# A nanobody against ripening-related protein 1, substitution by substitution

We begin with a 113-residue nanobody, modelled against ripening-related protein 1 from Petrosaviidae, or possibly one domain of it.

The target: MTLNSFAKGGDGGGPSECDNKYHPDDEMVVALSTGWFDGMSRCLKNIMINANGNSVLAKVVDECNSVNGCDKDHDFQTPCANNIVDASPAVWKVLGIPKEVREHSIIWSDA

The starting nanobody: EVQLVESGGGVVQPGGSLRLSCVASRIDISDDVMAWYRQTPGNQRDWLATINTGGRTGYADSVKGRFTVSRDNAKNTVYLQMNSLRPEDTALYYCRDNTNDYWGQGTLVTVSS

Predicted structure:
Amino acid sequence: MTLNSFAKGGDGGGPSECDNKYHPDDEMVVALSTGWFDGMSRCLKNIMINANGNSVLAKVVDECNSVNGCDKDHDFQTPCANNIVDASPAVWKVLGIPKEVREHSIIWSDA
Amino acid sequence: EVQLVESGGGVVQPGGSLRLSCVASRIDISDDVMAWYRQTPGNQRDWLATINTGGRTGYADSVKGRFTVSRDNAKNTVYLQMNSLRPEDTALYYCRDNTNDYWGQGTLVTVSS
């Protein structure tokens, strides 16, 4: 799990792929790496995240692109690693994981 | 009451084509993420295609290149164009509003010689 802001002017760039909207930092939302995003199959569906002894639901709103990055159309972002959940600050807070670590191991399932 | 109503199902020969429609009532779907699923007896619903609010589409590998999802927001309608149909495409086809979590009742497609 990595940290991302889906808000306007956040570090995620443009609006979310699923709905073309920005999402505030207090919303329980995630982006999935390309293989898990699965061609939009999970758009606006919940996943269950388990980490730090906690379980939370988060809505899939975006792709963390593992194939297309580092170009103008992706705001010159580094391509997302495989098998990543890129989670909003709210998800990190509810799991009780310090955002300063920037990356934390999780288990997730379809909800 | 909000309704999604699928239509256009029927019996078609292998290699044939059908166009499914999903008409929404009492809800405006222009700003909604819409999807198509299908279900065979004894199985869970399988995702087929999604169309976002901006018109970008995604497809399951089993239907890529054969099925096309589209929308006409003026008619409050989503379509599934199904080409090169196979017997394994025989199923009950559902429209879903992913934004508001509504399902249609389904339309039956039978591909049989």

Every structure and binding outcome here is computed, and none is measured. Numbering runs sequentially along each chain, without an antibody scheme.

The nanobody sits across two target loops, around residues 17–21 and 38–43, and the strand carrying L44 and K45. In its CDR1, D31 forms a salt bridge with target K21, and V33 rests against target D19 and L44. In CDR2, T50 and N52 lean on target M40, N52 and T53 hydrogen-bond to the target backbone, and R56 pairs with target E17 and E63.

In CDR3, N98 bonds to the backbone of target C43, while R96 lies near the like charge of target K45. From the framework, Y37 hydrogen-bonds to that lysine, and W47 covers target G39, M40 and S41.

## V33N + T50I + Y59S

V33 lies against target D19 and L44, T50 meets target M40, and Y59 grazes target G39. The variant scores far below the starting design, with no reliable placement on the target. A polar asparagine may suit the leucine poorly, or isoleucine may crowd the methionine, but we cannot separate the substitutions.

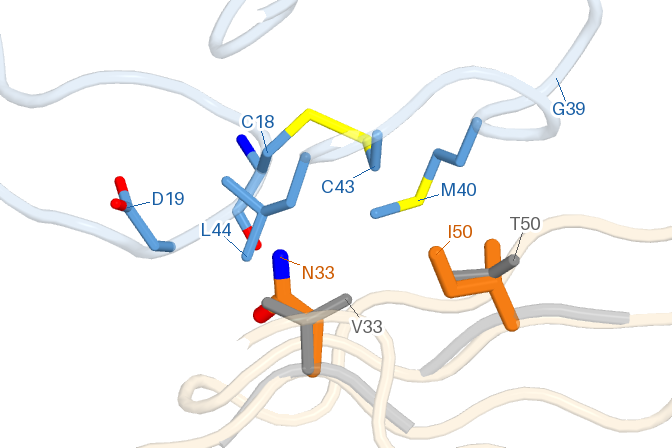
V33N and T50I overlaid on the earlier pose near target D19, M40 and L44, with old side chains gray, new ones orange and target residues blue. Throughout, dashed lines are the polar contacts of just the one model drawn; the text goes by what most predictions agree on, which may be fewer bonds.

## N52Q + R56N + N98S

N52 and N98 bond to the target backbone at E17 and C43, and R56 supplies salt bridges. The predicted effect is strongly negative, and the pose becomes uncertain. Hydrogen bonds depend on reach, so changing side-chain lengths while removing a charge may disturb several anchors at once.

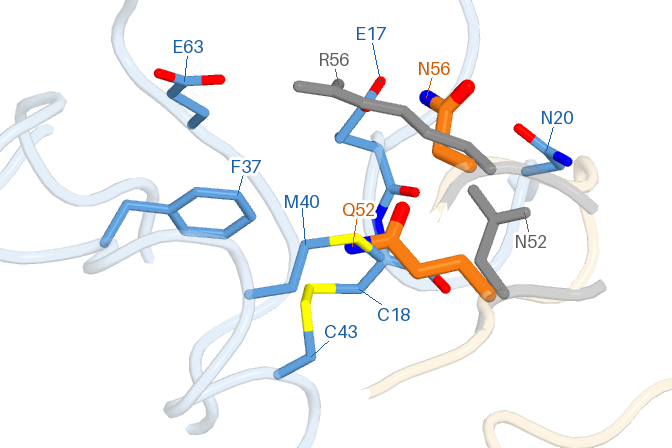
N52Q and R56N overlaid on the earlier pose near target E17, M40 and E63.

## G54V + T57A + T99N

G54 has no steady partner, while T57 and T99 only brush target M40 and L44, respectively. This variant is a better predicted binder and becomes the best design so far. V54 now rests against target N20, N99 settles against target L44, and A57 remains marginal. The added contact plausibly helps, though no single substitution can claim the credit.

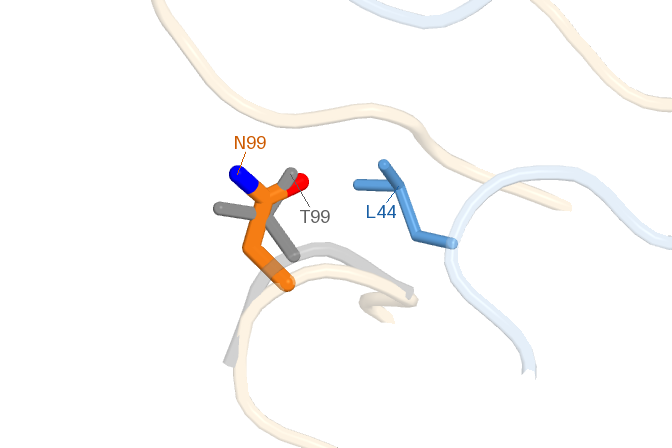
T99N beside target L44.

## D101E

D101, in CDR3, makes no steady contact with the target. Lengthening it has a positive predicted effect, and we carry E101 forward. The glutamate finds no steady partner either, so the contacts do not explain the gain.

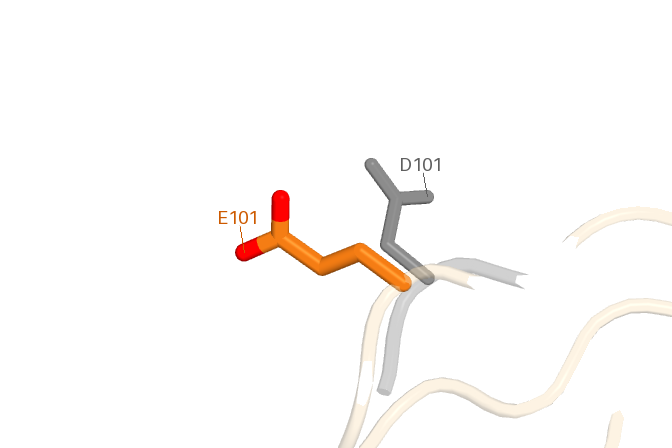
D101E, with no target residue near enough to draw.

## R56K

In the best design so far, R56 forms a salt bridge with target E17. The variant scores about level, and we keep arginine. Lysine preserves the bridge and lies along target E17 and M40, suggesting that either long, positive side chain can serve.

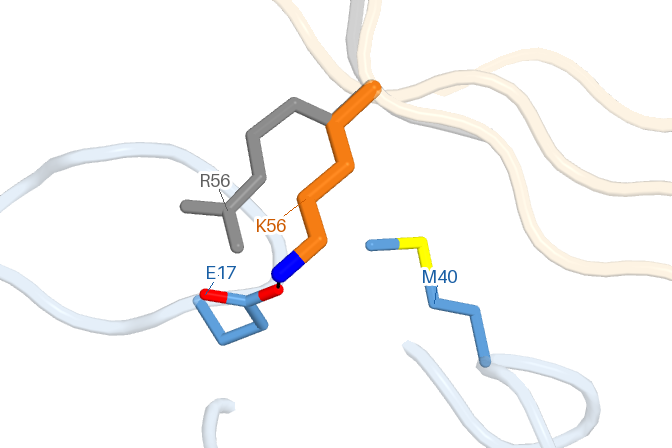
R56K with target E17 and M40.

## N52F

N52 bonds to the backbone of target E17 and touches target M40. Phenylalanine is expected to hurt badly, and the model cannot settle on a pose. A ring might suit methionine, but it cannot make that hydrogen bond and may be too bulky here.

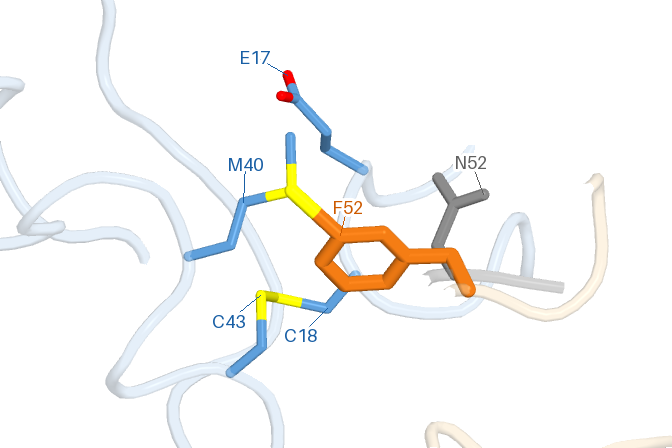
N52F among target E17, C18, M40 and C43.

## D31E + V54Q + G58K

D31 pairs with target K21, V54 meets target N20, and G58 skims target G39 and M40. We get a much poorer predicted binder, without a dependable pose. Lysine may not fit where glycine sat, although either other substitution could contribute.

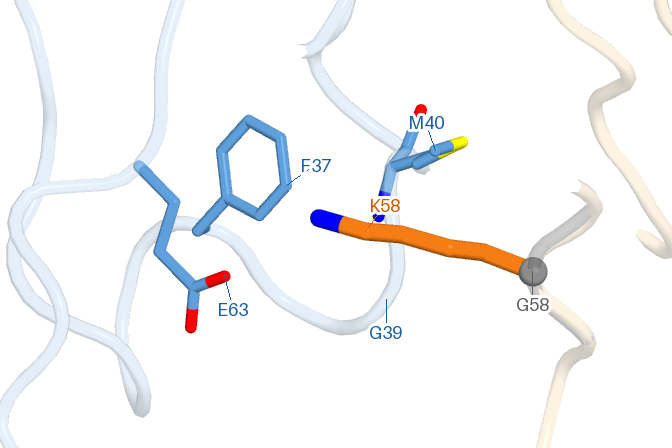
G58K overlaid on the earlier pose near target F37, G39, M40 and E63.

## T53I

T53 rests against target D19 and hydrogen-bonds to its backbone. The variant falls far below the best design so far. Isoleucine touches both D19 and N20 on the target, but the hydrogen bond is gone. Nonpolar contact seems a poor exchange for it on this polar loop.

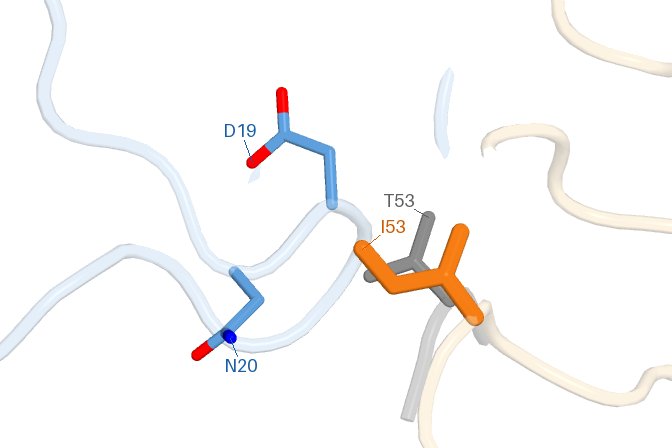
T53I beside target D19 and N20.

## G58L + Y59R

Both binder residues lightly touch target G39, and G58 also reaches target M40. Here the predicted effect is sharply negative, leaving no trustworthy pose. Crowding at position 58 is again plausible, but the arginine's part is unknown.

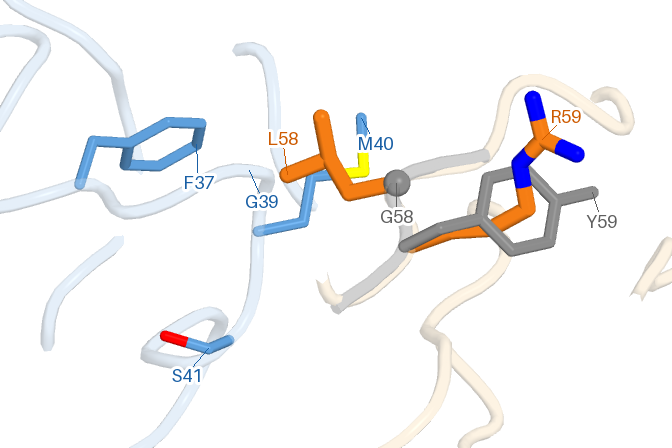
G58L and Y59R overlaid on the earlier pose near target G39, M40 and S41.

## V33A

V33 sits against target D19 and L44. Trimming it gives a far poorer predicted binder whose placement is unresolved. Together with the earlier variant containing asparagine, this suggests the spot needs valine's nonpolar bulk.

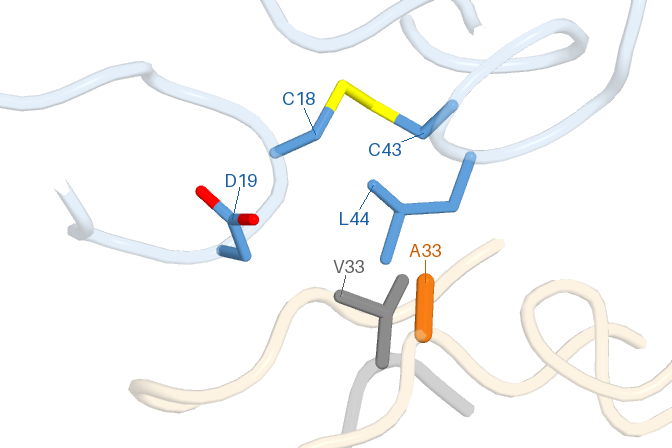
V33A with target C18, D19, C43 and L44.

## D31L + R56V + Y59W

D31 and R56 form salt bridges with target K21 and E17, while Y59 grazes target G39. The variant scores below the best design so far. L31 has no steady partner, V56 just reaches target M40, and W59 stays peripheral. Losing both charge pairs is the likely cost.

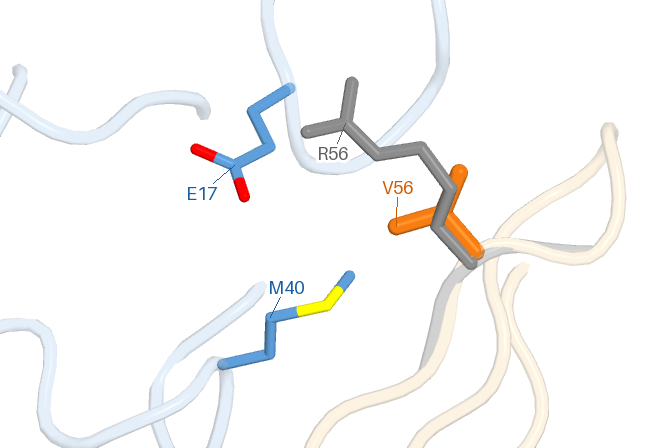
R56V near target E17 and M40.

## V54W + R56K + G58E

V54 touches target N20, R56 pairs with target E17, and G58 skims target G39 and M40. This combination is expected to hurt greatly, and no convincing pose emerges. Since R56K alone is neutral, suspicion falls on the large tryptophan or the replaced glycine.

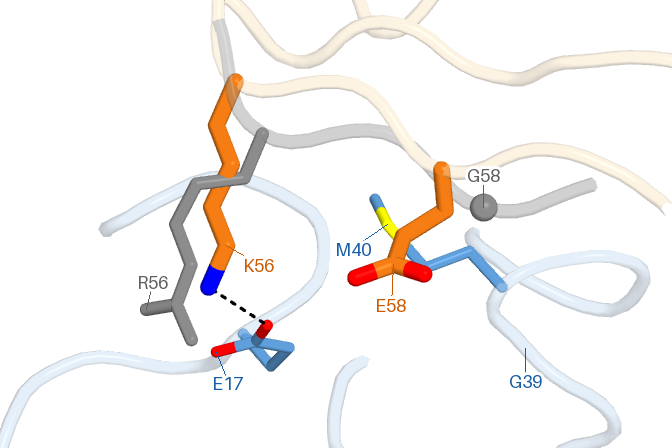
G58E and R56K near target E17, G39 and M40.

## T53N + V54I

T53 bonds to the backbone of target D19, and V54 lies against target N20. The pair scores above the best design so far, and both substitutions stay. N53 keeps the hydrogen bond that isoleucine lost there, and I54 keeps the contact with N20. The partners are unchanged, so any improvement in fit is an inference, and we cannot assign it to either residue.

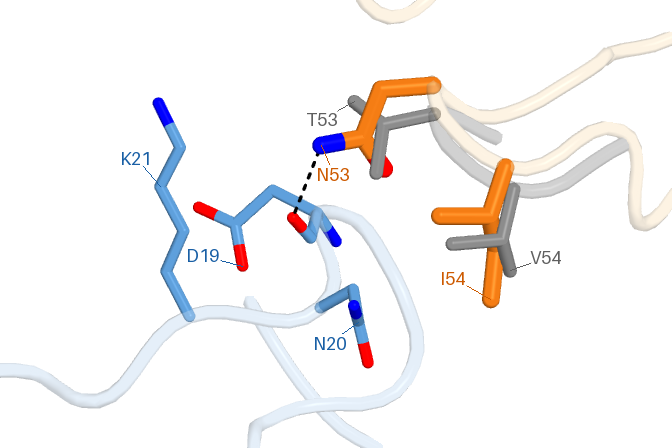
T53N and V54I beside target D19, N20 and K21.

## T50V + Y59F + N98S

T50 now bonds to the backbone of target M40 as well as touching that residue. Y59 brushes target G39, and N98 bonds to the backbone of target C43. Predicted binding is much poorer, with the pose in doubt. Valine mimics threonine's shape without its hydroxyl, and serine is shorter than asparagine, so both bonds may be lost.

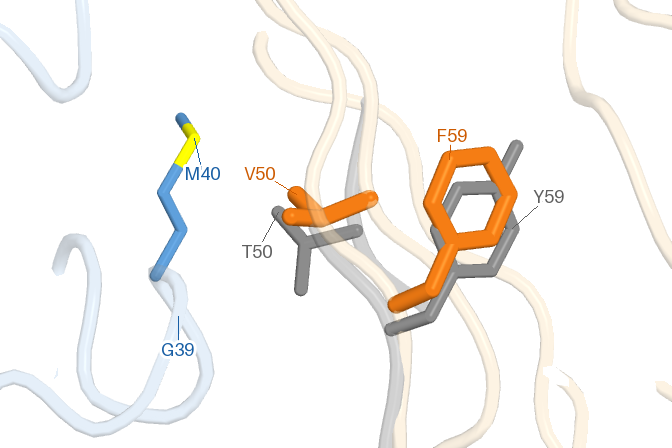
T50V and Y59F near target G39 and M40.

## A57H + Y59I

A57 and Y59 make glancing contact with target M40 and G39, respectively. The predicted effect is about neutral, so neither substitution is kept. The new residues remain marginal, and N53 loses some contact with target D19. These edge positions appear tolerant.

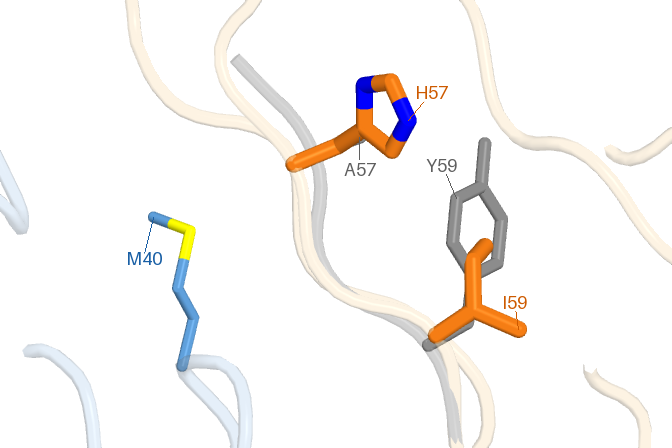
A57H and Y59I with target M40.

## G58P

G58 only just meets target G39 and M40. With proline, the variant scores far lower, despite fuller contact with both. Its rigid ring may distort the binder's backbone or crowd the target loop. Every variant replacing this glycine has fared badly, though only this one isolates the position.

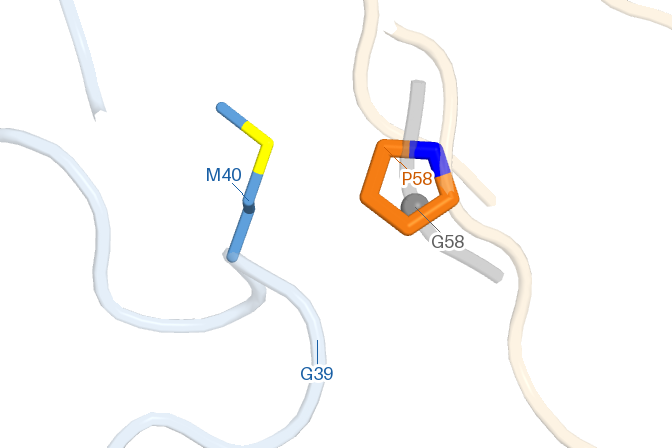
G58P beside target G39 and M40.

## Y59K

Y59 lies at the rim, grazing target G39. Predicted binding is essentially unchanged, and tyrosine stays. Lysine makes the same faint contact, suggesting that the aromatic ring contributes little.

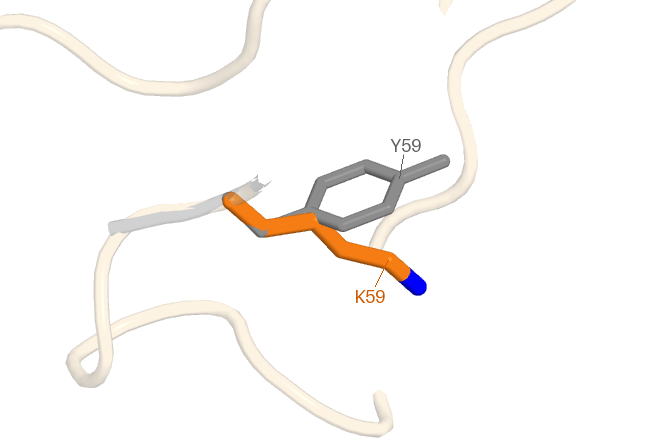
Y59K, with no target residue near enough to draw.

## T50P

T50 contacts target M40 and bonds to its backbone. Proline has a large negative predicted effect and leaves the binder without a reliable position. Like isoleucine and valine in earlier variants, it lacks the hydroxyl, and it may also strain the binder's backbone.

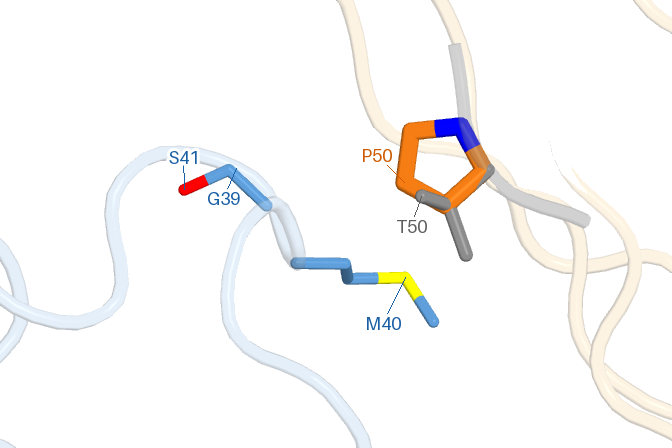
T50P near target G39, M40 and S41.

## N52L + N99Y

N52 bonds to the backbone of target E17 and touches target M40, while N99 rests against target L44. The result is a far poorer predicted binder. L52 meets target C18 and M40 without the hydrogen bond, and Y99 still touches L44. R56 gains contact with target M40, but T50 loses its bond there and V33 loses target D19. As with phenylalanine, replacing N52 may unsettle the site, although the tyrosine could share responsibility.

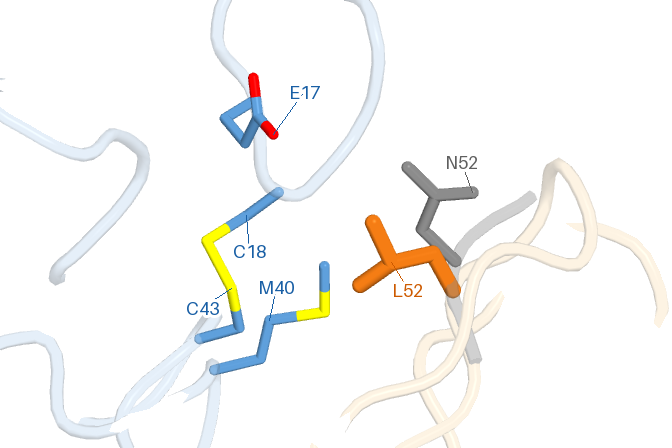
N52L among target E17, C18, M40 and C43.

## What this target wants from a binder

The best design overall carries T53N + G54I + T57A + T99N + D101E. It scores far above the start, and its predicted interface is moderately confident.

Its sequence: EVQLVESGGGVVQPGGSLRLSCVASRIDISDDVMAWYRQTPGNQRDWLATINNIGRAGYADSVKGRFTVSRDNAKNTVYLQMNSLRPEDTALYYCRDNNNEYWGQGTLVTVSS

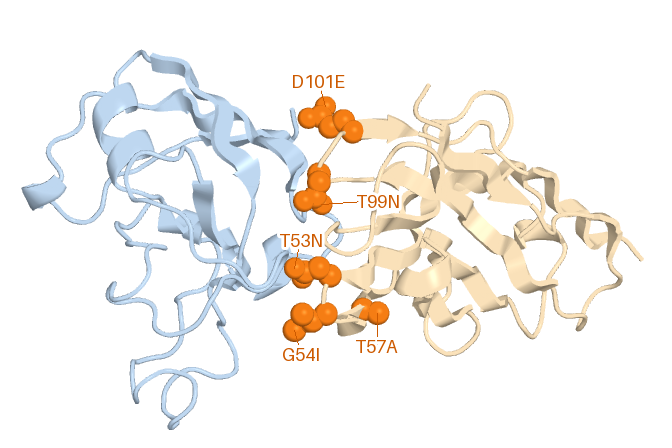
The whole final complex, with the target pale blue, the binder pale orange and side chains that differ from the start as orange spheres.

The predictions favor compact polar side chains that reach the target's exposed backbone: T50 to target M40, N52 to target E17, N53 to target D19 and, with less direct evidence, N98 to target C43. Around these, they favor modest nonpolar bulk, with V33 against target D19 and L44 and I54 against target N20.

They also favor complementary charges: D31 opposite target K21, and arginine or lysine at 56 opposite target E17. N99 against target L44 belongs to an improving combination, and the benefit of E101 remains unexplained. Framework Y37 and W47 hold their contacts but are never varied.

Binder positions 57 and 59 appear to allow some freedom. What the predictions discourage is shrinking V33, replacing G58, or trading a hydrogen bond to the target backbone for a greasier side chain, even one that touches more of the target.